# Editing a nanobody against a bacterial transcriptional regulator

The target is a bacterial transcriptional regulator, or possibly one domain of it: MESLGKFLRKERETRNISLEQVSKFTKIKQHHLIAIEEGRPELLPPAPYVKGYLNVYAKYLTLDPKNIVLRYEEYLKSLIPPESIELQHQALHKKKSPRPWYSLSFIFS

The starting nanobody, numbered sequentially along its chain, is: EVQLQASGGGLVQAGGSLRLSCAASGSDFDILQMAWYRQSPGKERELVAKSESGITSYADSVKGRFTISNDAAKNTVDLQMNSLKPEDTAVYYCNAYAFPADAIEVDVEEVWGQGTQVTVSS

Computed backbone of the complex, before any changes:
Amino acid sequence: MESLGKFLRKERETRNISLEQVSKFTKIKQHHLIAIEEGRPELLPPAPYVKGYLNVYAKYLTLDPKNIVLRYEEYLKSLIPPESIELQHQALHKKKSPRPWYSLSFIFS
Amino acid sequence: EVQLQASGGGLVQAGGSLRLSCAASGSDFDILQMAWYRQSPGKERELVAKSESGITSYADSVKGRFTISNDAAKNTVDLQMNSLKPEDTAVYYCNAYAFPADAIEVDVEEVWGQGTQVTVSS
């Protein structure tokens, strides 16, 4: 989380964009942007909202939103206890695997 | 806008199985999280199963009996319910957090499907 926040801050500052400008165009409140850049997940709303924030923040900076959101998702996975990961693998092994969860990001239209 | 439709409920004897499906429809969007909730008469709606970022979690009362999964061919997220008990009787609701694929400002939306009744007879 901290390395992602530092990367985003650097990319924003390199483009001479203020947090106020990001907040105005993306509708993300400044205190949430600060929390993202400082790597303070305890100051952020639940993960679905953070993914939405990162998507539009990346777009505004002309970065790849899928790449930025993926980095956040890898952080979320790093929080899983090893025992929990083993149970998930056992469950998948017992049943024919469906497609990976990221396939739910397919466009529905 | 995103709409969710839950289906697959019904009446089943204790020990039986049911498979619920949640179909998502609407404009071009990404699903950020899917969950199943249930509500028995006179009780608060409770979380049953959640799927987010490849991570699943379950209420203690359903662990080992219920499995949340997706079916990309049908654009659905399913809840397989095995070894059903009378206390599983409830209206089941699917829930999602969705994000329009073309959004340039924050537009994370929590969406609820209509409930589907599950009744487990003893």

Nothing here has been measured in a laboratory; all structures and binding outcomes are computed.

## 1. Glu105 to Met

What is the predicted effect of editing the binder's Glu105 to Met?

Neutral. In CDR3, Glu105 rests against the target's Thr26 and Lys27, and Met keeps those contacts although the pose moves. Losing the negative charge beside Lys27 has no clear cost, which suggests that packing matters more than charge here. The starting design remains the incumbent.

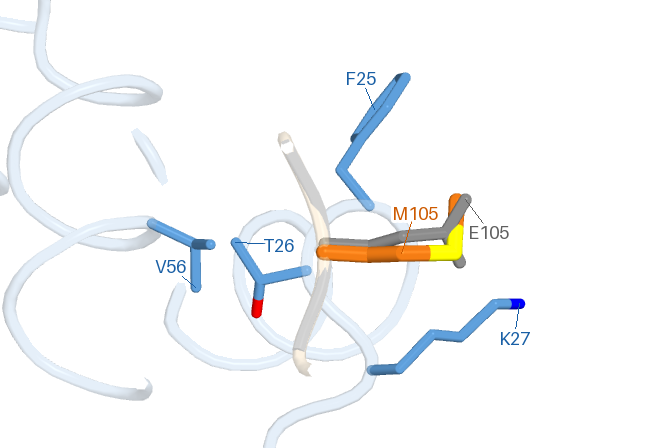
Glu105 to Met near target Phe25, Thr26, Lys27 and Val56, with the old side chain gray, the new one orange and the target's residues blue. The close-ups each come from a single predicted structure, whose polar contacts are dashed; the text counts only contacts that most of the models share.

## 2. Gln33 to Tyr

Does Gln33 to Tyr undermine what the incumbent does well?

Yes, severely, according to the prediction. Gln33 in CDR1 lies against the target's helical Pro48, whereas the mutant has no reliable bound pose. A rigid aromatic ring may be too bulky for a space that suits a flexible amide. Gln33 stays.

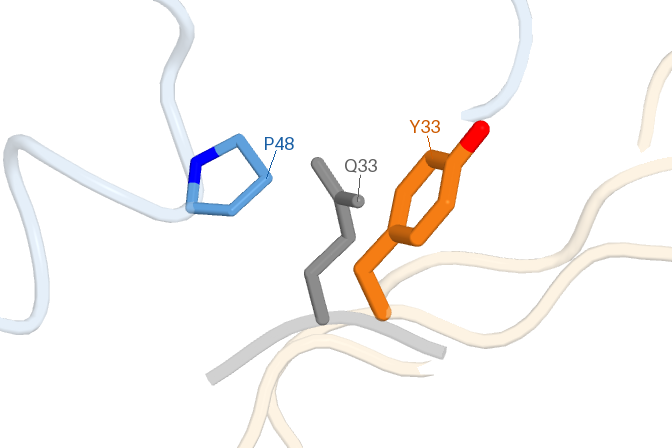
Gln33 to Tyr beside target Pro48.

## 3. Val106 to Pro

How does Val106 to Pro change the computed affinity?

It probably raises it. Val106 in CDR3 touches the target's Ile28 and Tyr53 and forms a backbone-to-backbone hydrogen bond with Thr26. Pro, which lacks a backbone NH, loses that bond but keeps the packing and adds target Val56. The pose shifts, and the binder's Glu105 leaves Thr26. Fuller nonpolar contact, and perhaps a stiffer loop, seem to outweigh the losses. This mutant becomes the incumbent.

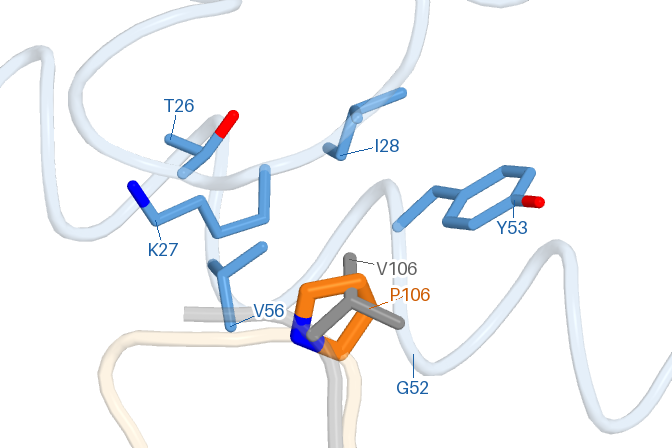
Val106 to Pro among target Thr26, Lys27, Ile28, Gly52, Tyr53 and Val56.

## 4. Ala101 to Thr

Would you expect Ala101 to Thr to make a better or a worse binder?

A better one, as modelled. This CDR3 residue hydrogen-bonds to the target's Lys59 through its backbone both before and after the edit, so the contacts do not explain the gain. The pose moves, and the branched Thr side chain may favor a useful loop shape. Thr101 is carried forward.

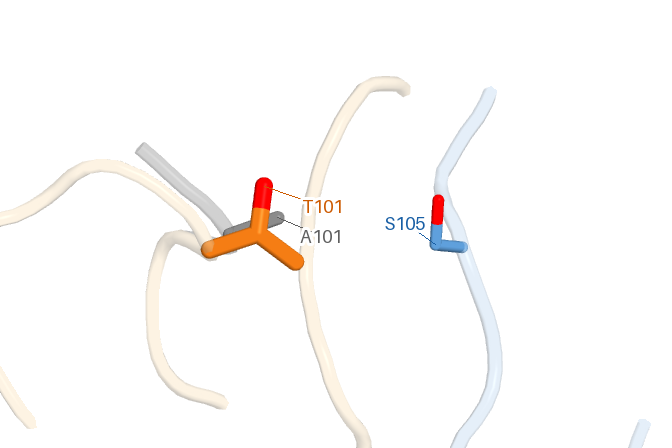
Ala101 to Thr with target Ser105, the old binder laid onto the new pose.

## 5. Pro106 to Lys, Glu110 to Asp

With Pro106 to Lys and Glu110 to Asp, is the mutant predicted to bind more tightly or more loosely than the incumbent?

Much more loosely, and no convincing pose emerges. Both edits are in CDR3. Pro106 now nestles among the target's Ile28, Gly52, Tyr53 and Val56, while Glu110 only grazes target His93. A charge in that largely nonpolar patch is the likelier problem, but the shorter Asp may contribute. Neither edit is kept.

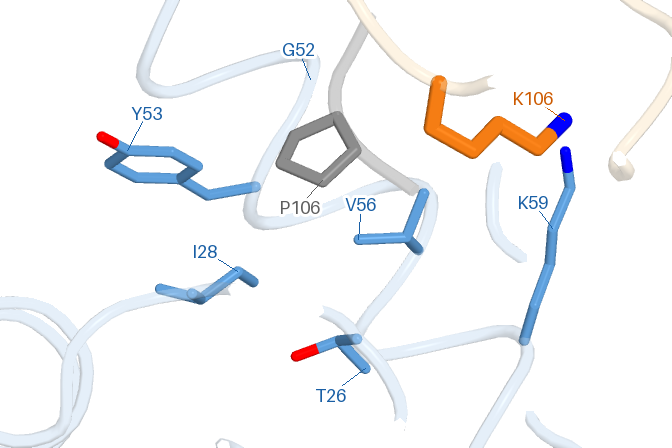
Pro106 to Lys laid onto the earlier pose, with target Thr26, Ile28, Gly52, Tyr53, Val56 and Lys59.

## 6. Ala103 to Glu, Glu110 to Trp

True or false: the mutant with Ala103 to Glu and Glu110 to Trp binds about as well as the incumbent?

False; it is predicted to bind far worse. Ala103 in CDR3 offers a backbone hydrogen bond to the target's Lys59, and Glu110 brushes target His93, but the mutant cannot be placed with confidence. Glu might disturb the loop despite its complementary charge, or Trp might crowd His93. The causes cannot be separated, and the incumbent stands.

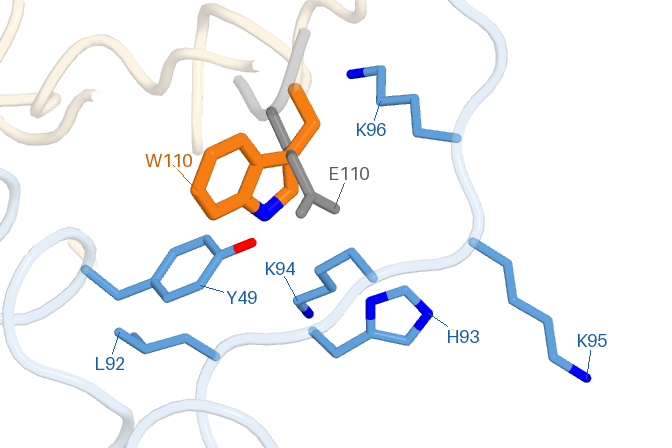
Glu110 to Trp laid onto the earlier pose, with target Tyr49, Leu92, His93, Lys94, Lys95 and Lys96.

## 7. Phe99 to Asn, Glu109 to Tyr, Glu110 to Gln

What is the combined effect of Phe99 to Asn, Glu109 to Tyr and Glu110 to Gln on predicted binding?

Strongly negative, with no dependable pose. In the incumbent's CDR3, Phe99 covers the target's helical Gly52, Asn55 and Val56, Glu109 has no lasting contact, and Glu110 skims His93. Glycine leaves room for a ring to lie against a helix, and small, polar Asn would fill that room poorly. Losing the two negative charges could also matter. All three edits are dropped.

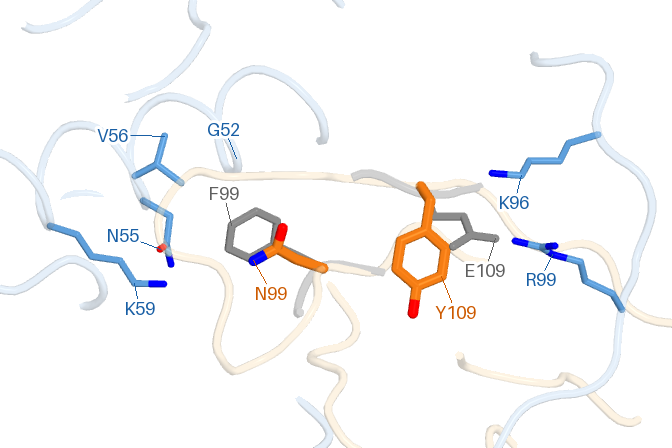
Phe99 to Asn and Glu109 to Tyr laid onto the earlier pose, with target Gly52, Asn55, Val56, Lys59, Lys96 and Arg99.

## 8. Leu32 to Val

Does Leu32 to Val undercut the incumbent's hold on the target?

Yes, the predicted loss is large. Yet Val, like Leu, sits in CDR1 against the target's Pro48 and Lys51 and keeps a backbone hydrogen bond to Lys51. The shorter side chain comes with a shifted pose, but the contacts do not account for the drop in this background. The incumbent keeps Leu32.

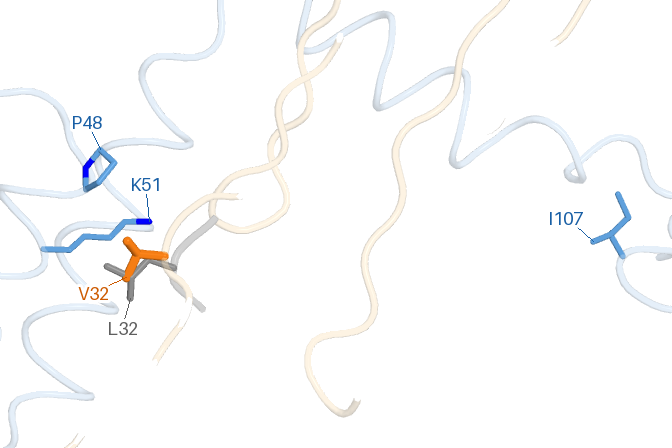
Leu32 to Val with target Pro48, Lys51 and Ile107.

## 9. Gly26 to Arg

What does the binder edit Gly26 to Arg do to the expected affinity?

It probably leaves it unchanged. The pose shifts, but neither Gly nor Arg at this CDR1 position stays in touch with the target. The long, charged side chain apparently finds no partner and causes no obstruction. The edit is not adopted.

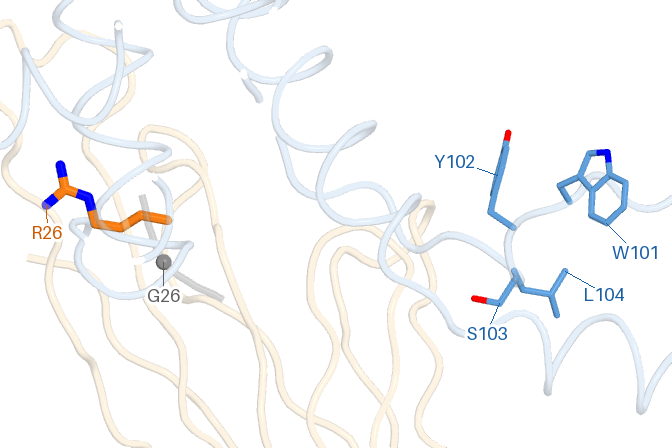
Gly26 to Arg with target Trp101, Tyr102, Ser103 and Leu104.

## 10. Lys50 to Leu, Asp102 to Trp

Do Lys50 to Leu and Asp102 to Trp make this a better or a worse binder?

A better binder, by prediction. Lys50 in CDR2 has no steady partner, while Leu lightly meets the target's helical Ile85, Gln88 and Leu92. In CDR3, Trp102 merely grazes target Lys59, as Asp did.

The pose shifts and contacts appear elsewhere: binder Glu52 reaches target Pro48, binder Ser57 hydrogen-bonds to Gln88, and binder Glu110 hydrogen-bonds to His93. Replacing a charge with Leu may let that partly nonpolar helix settle closer, though neither edit is tested alone. Both join the incumbent.

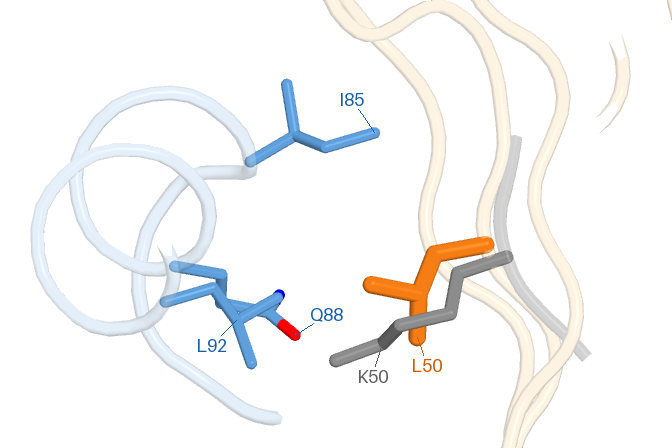
Lys50 to Leu with target Ile85, Gln88 and Leu92.

## 11. Leu32 to Val, Pro106 to Phe, Asp107 to Asn

Should Leu32 to Val, Pro106 to Phe and Asp107 to Asn together tighten or loosen binding?

They tighten it relative to the incumbent, in the prediction. Phe106 restores the backbone hydrogen bond with the target's Thr26 and lies against Tyr49, Gly52 and Tyr53, giving up Ile28 and Val56. Val32 keeps the contacts of Leu, and position 107 in CDR3 remains without a steady partner. Elsewhere, binder Phe99 loses target Val56, and binder Val108 loses Pro48.

Aromatic packing with a backbone bond is a plausible source of the gain, but Phe106 is not isolated. Val32 was costly alone, so its effect is either offset or dependent on background. All three edits are carried forward.

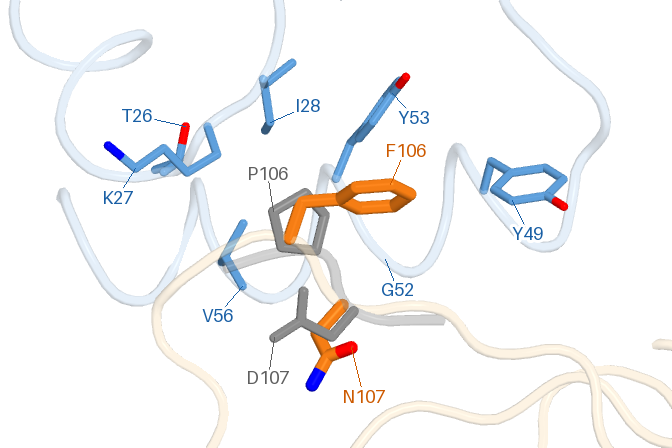
Pro106 to Phe and Asp107 to Asn with target Thr26, Lys27, Ile28, Tyr49, Gly52, Tyr53 and Val56.

## 12. Phe99 to Tyr

Is it true that the Phe99 to Tyr mutant and the incumbent bind about equally?

True, as far as the prediction goes. Either ring lies across the target's Lys51, Gly52 and Asn55. The ring seems to do the work, while the added hydroxyl is accommodated without gaining a partner. Phe99 remains.

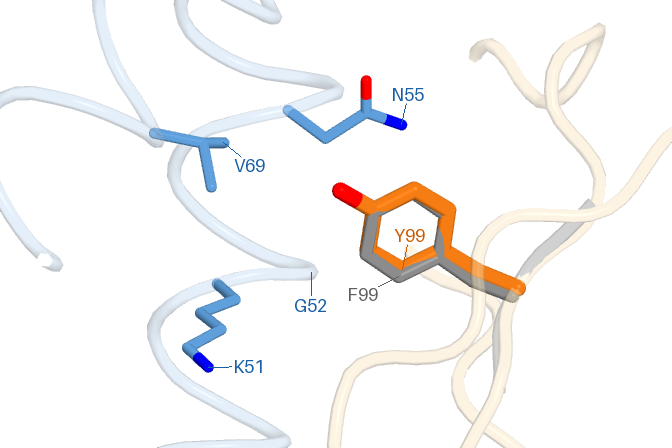
Phe99 to Tyr with target Lys51, Gly52, Asn55 and Val69.

## 13. Ser57 to His, Glu110 to Asp

In brief, what is the modelled effect of Ser57 to His with Glu110 to Asp?

Very negative, leaving no credible pose. Ser57 in CDR2 touches the target's Ile85 and hydrogen-bonds to Gln88, while Glu110 hydrogen-bonds to target His93. His may be too large for the first site, and Asp too short for the second. Either could be responsible, and neither is retained.

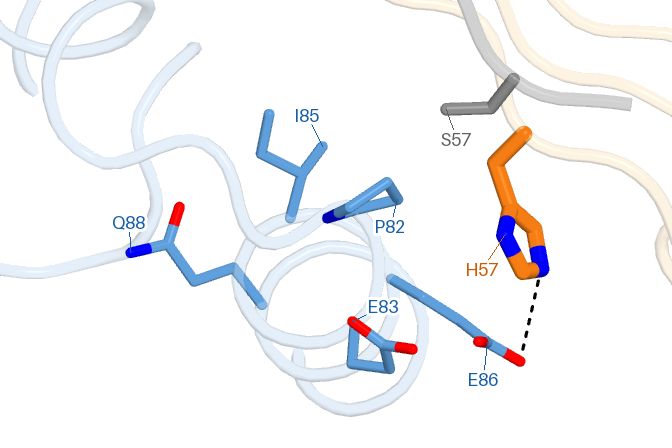
Ser57 to His with target Pro82, Glu83, Ile85, Glu86 and Gln88.

## 14. Pro100 to Trp, Phe106 to Tyr

Do Pro100 to Trp and Phe106 to Tyr undermine the incumbent's strengths?

Yes, predicted binding falls sharply. Pro100 in CDR3 grazes the target's Asn55, and Trp adds only a glancing touch on Lys59. Tyr106 preserves the Thr26 backbone bond and the packing on target Tyr49, Gly52 and Tyr53. The contacts thus leave the loss unexplained, although removing proline could relax the loop and the hydroxyl could fit poorly. The incumbent is unchanged.

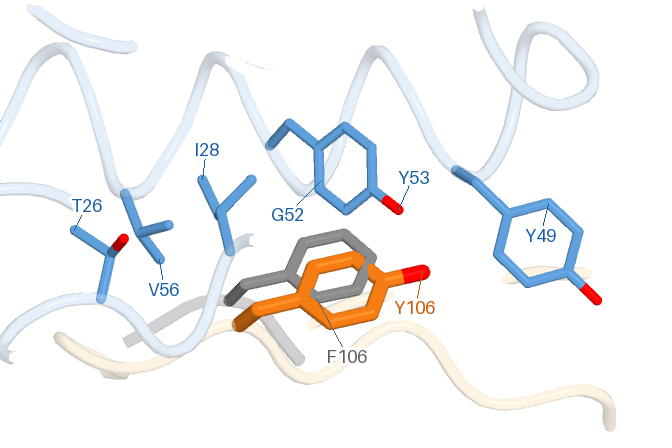
Phe106 to Tyr with target Thr26, Ile28, Tyr49, Gly52, Tyr53 and Val56, the old binder laid onto the new pose.

## 15. Phe106 to Lys

How does Phe106 to Lys alter the predicted affinity?

It probably lowers it a great deal, and the mutant finds no reliable pose. Lys could in principle keep the backbone bond to the target's Thr26, but it replaces the ring against Tyr49, Gly52 and Tyr53 with a flexible, charged chain. This supports the suspicion from mutant 5 that the patch disfavors a positive charge. Phe106 stays.

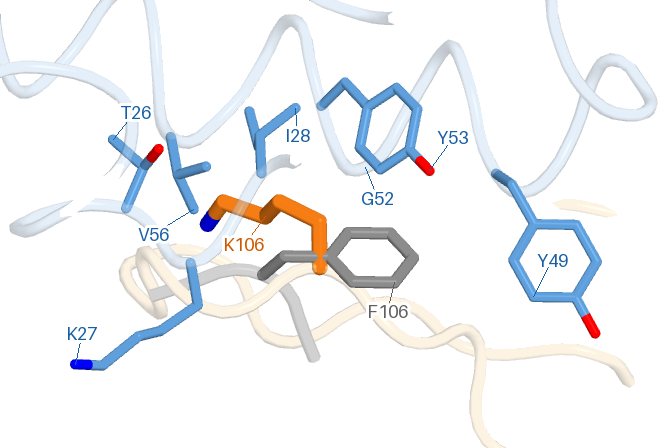
Phe106 to Lys laid onto the earlier pose, with target Thr26, Lys27, Ile28, Tyr49, Gly52, Tyr53 and Val56.

## 16. Leu50 to Gly, Glu105 to Ala, Phe106 to Tyr

Is the binder better or worse with Leu50 to Gly, Glu105 to Ala and Phe106 to Tyr?

It is predicted to be much worse, and its placement is uncertain. Gly removes the side chain resting on the target's Gln88, Ala shortens the one against Lys27, and Tyr adds a hydroxyl to the ring beside Tyr49, Gly52 and Tyr53. Lost packing and misplaced polarity may both contribute. None of the edits is kept.

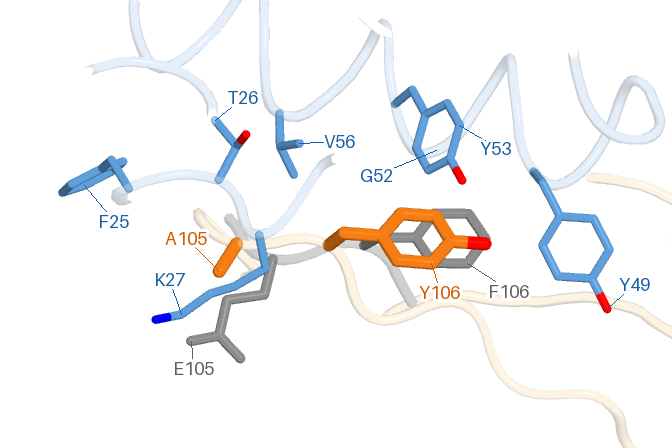
Phe106 to Tyr and Glu105 to Ala with target Phe25, Thr26, Lys27, Tyr49, Gly52, Tyr53 and Val56.

## 17. Phe106 to Tyr

With only Phe106 to Tyr, does the mutant bind more tightly or more loosely than the incumbent?

Far more loosely, the prediction says, with no trustworthy pose. The sole addition is a hydroxyl on the ring that meets the target's Tyr49, Gly52 and Tyr53. It may be crowded, or buried without a partner. This edit could suffice to explain mutants 14 and 16, although the retained contacts in mutant 14 leave the mechanism uncertain. The incumbent keeps Phe106.

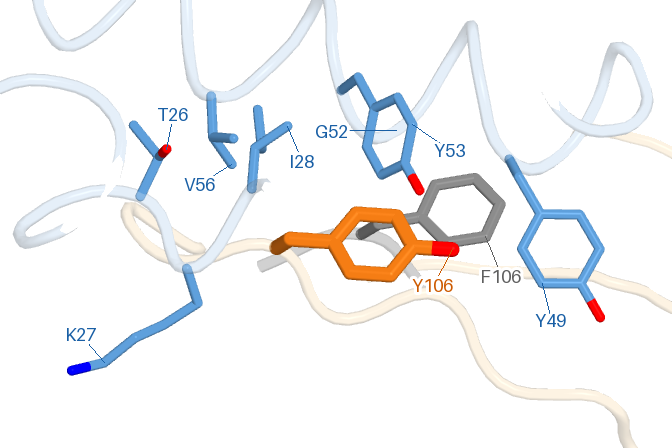
Phe106 to Tyr with target Thr26, Lys27, Ile28, Tyr49, Gly52, Tyr53 and Val56.

## What does this target want from a binder?

The best design overall is mutant 11, which has a confidently modelled interface and is predicted to bind far better than the start. It carries Leu32 to Val, Lys50 to Leu, Ala101 to Thr, Asp102 to Trp, Val106 to Phe and Asp107 to Asn.

Its sequence is: EVQLQASGGGLVQAGGSLRLSCAASGSDFDIVQMAWYRQSPGKERELVALSESGITSYADSVKGRFTISNDAAKNTVDLQMNSLKPEDTAVYYCNAYAFPTWAIEFNVEEVWGQGTQVTVSS

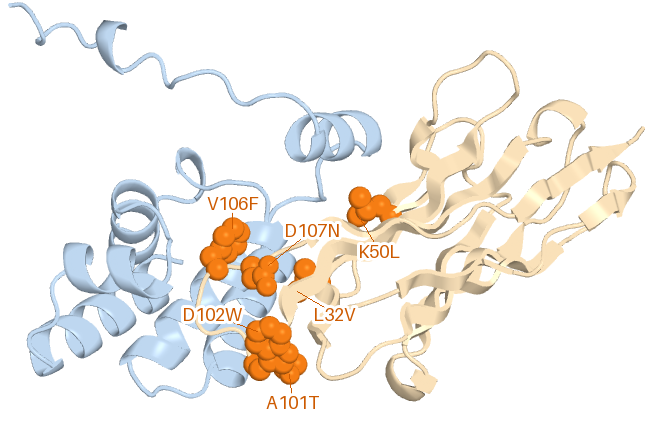
The final complex, with the target pale blue, the binder pale orange and the side chains that differ from the start as orange spheres.

The predictions favor a CDR3 that covers the target helix around Tyr49, Gly52 and Tyr53. Binder position 106 prefers a nonpolar side chain, with Phe in the best design, while position 99 accepts Phe or Tyr. Backbone hydrogen bonds run from binder 106 to target Thr26, and from binder 101 and 103 to Lys59. Thr is favored over Ala at 101, whereas charge seems optional at 105.

Around target Pro48 and Lys51, the favored design places an aliphatic residue at binder 32, Gln33, Tyr97 and a salt-bridging Glu52. On the helix from target Ile85 to His93, it uses nonpolar Leu50, small polar Ser57 and the longer reach of Glu110, though none of these three is tested alone.

The predictions argue against Lys or Tyr at binder 106, Tyr at 33, and assuming that Val at 32 is harmless by itself. Replacing Glu110 also calls for caution: every mutant that does so fares much worse, although always with other edits alongside.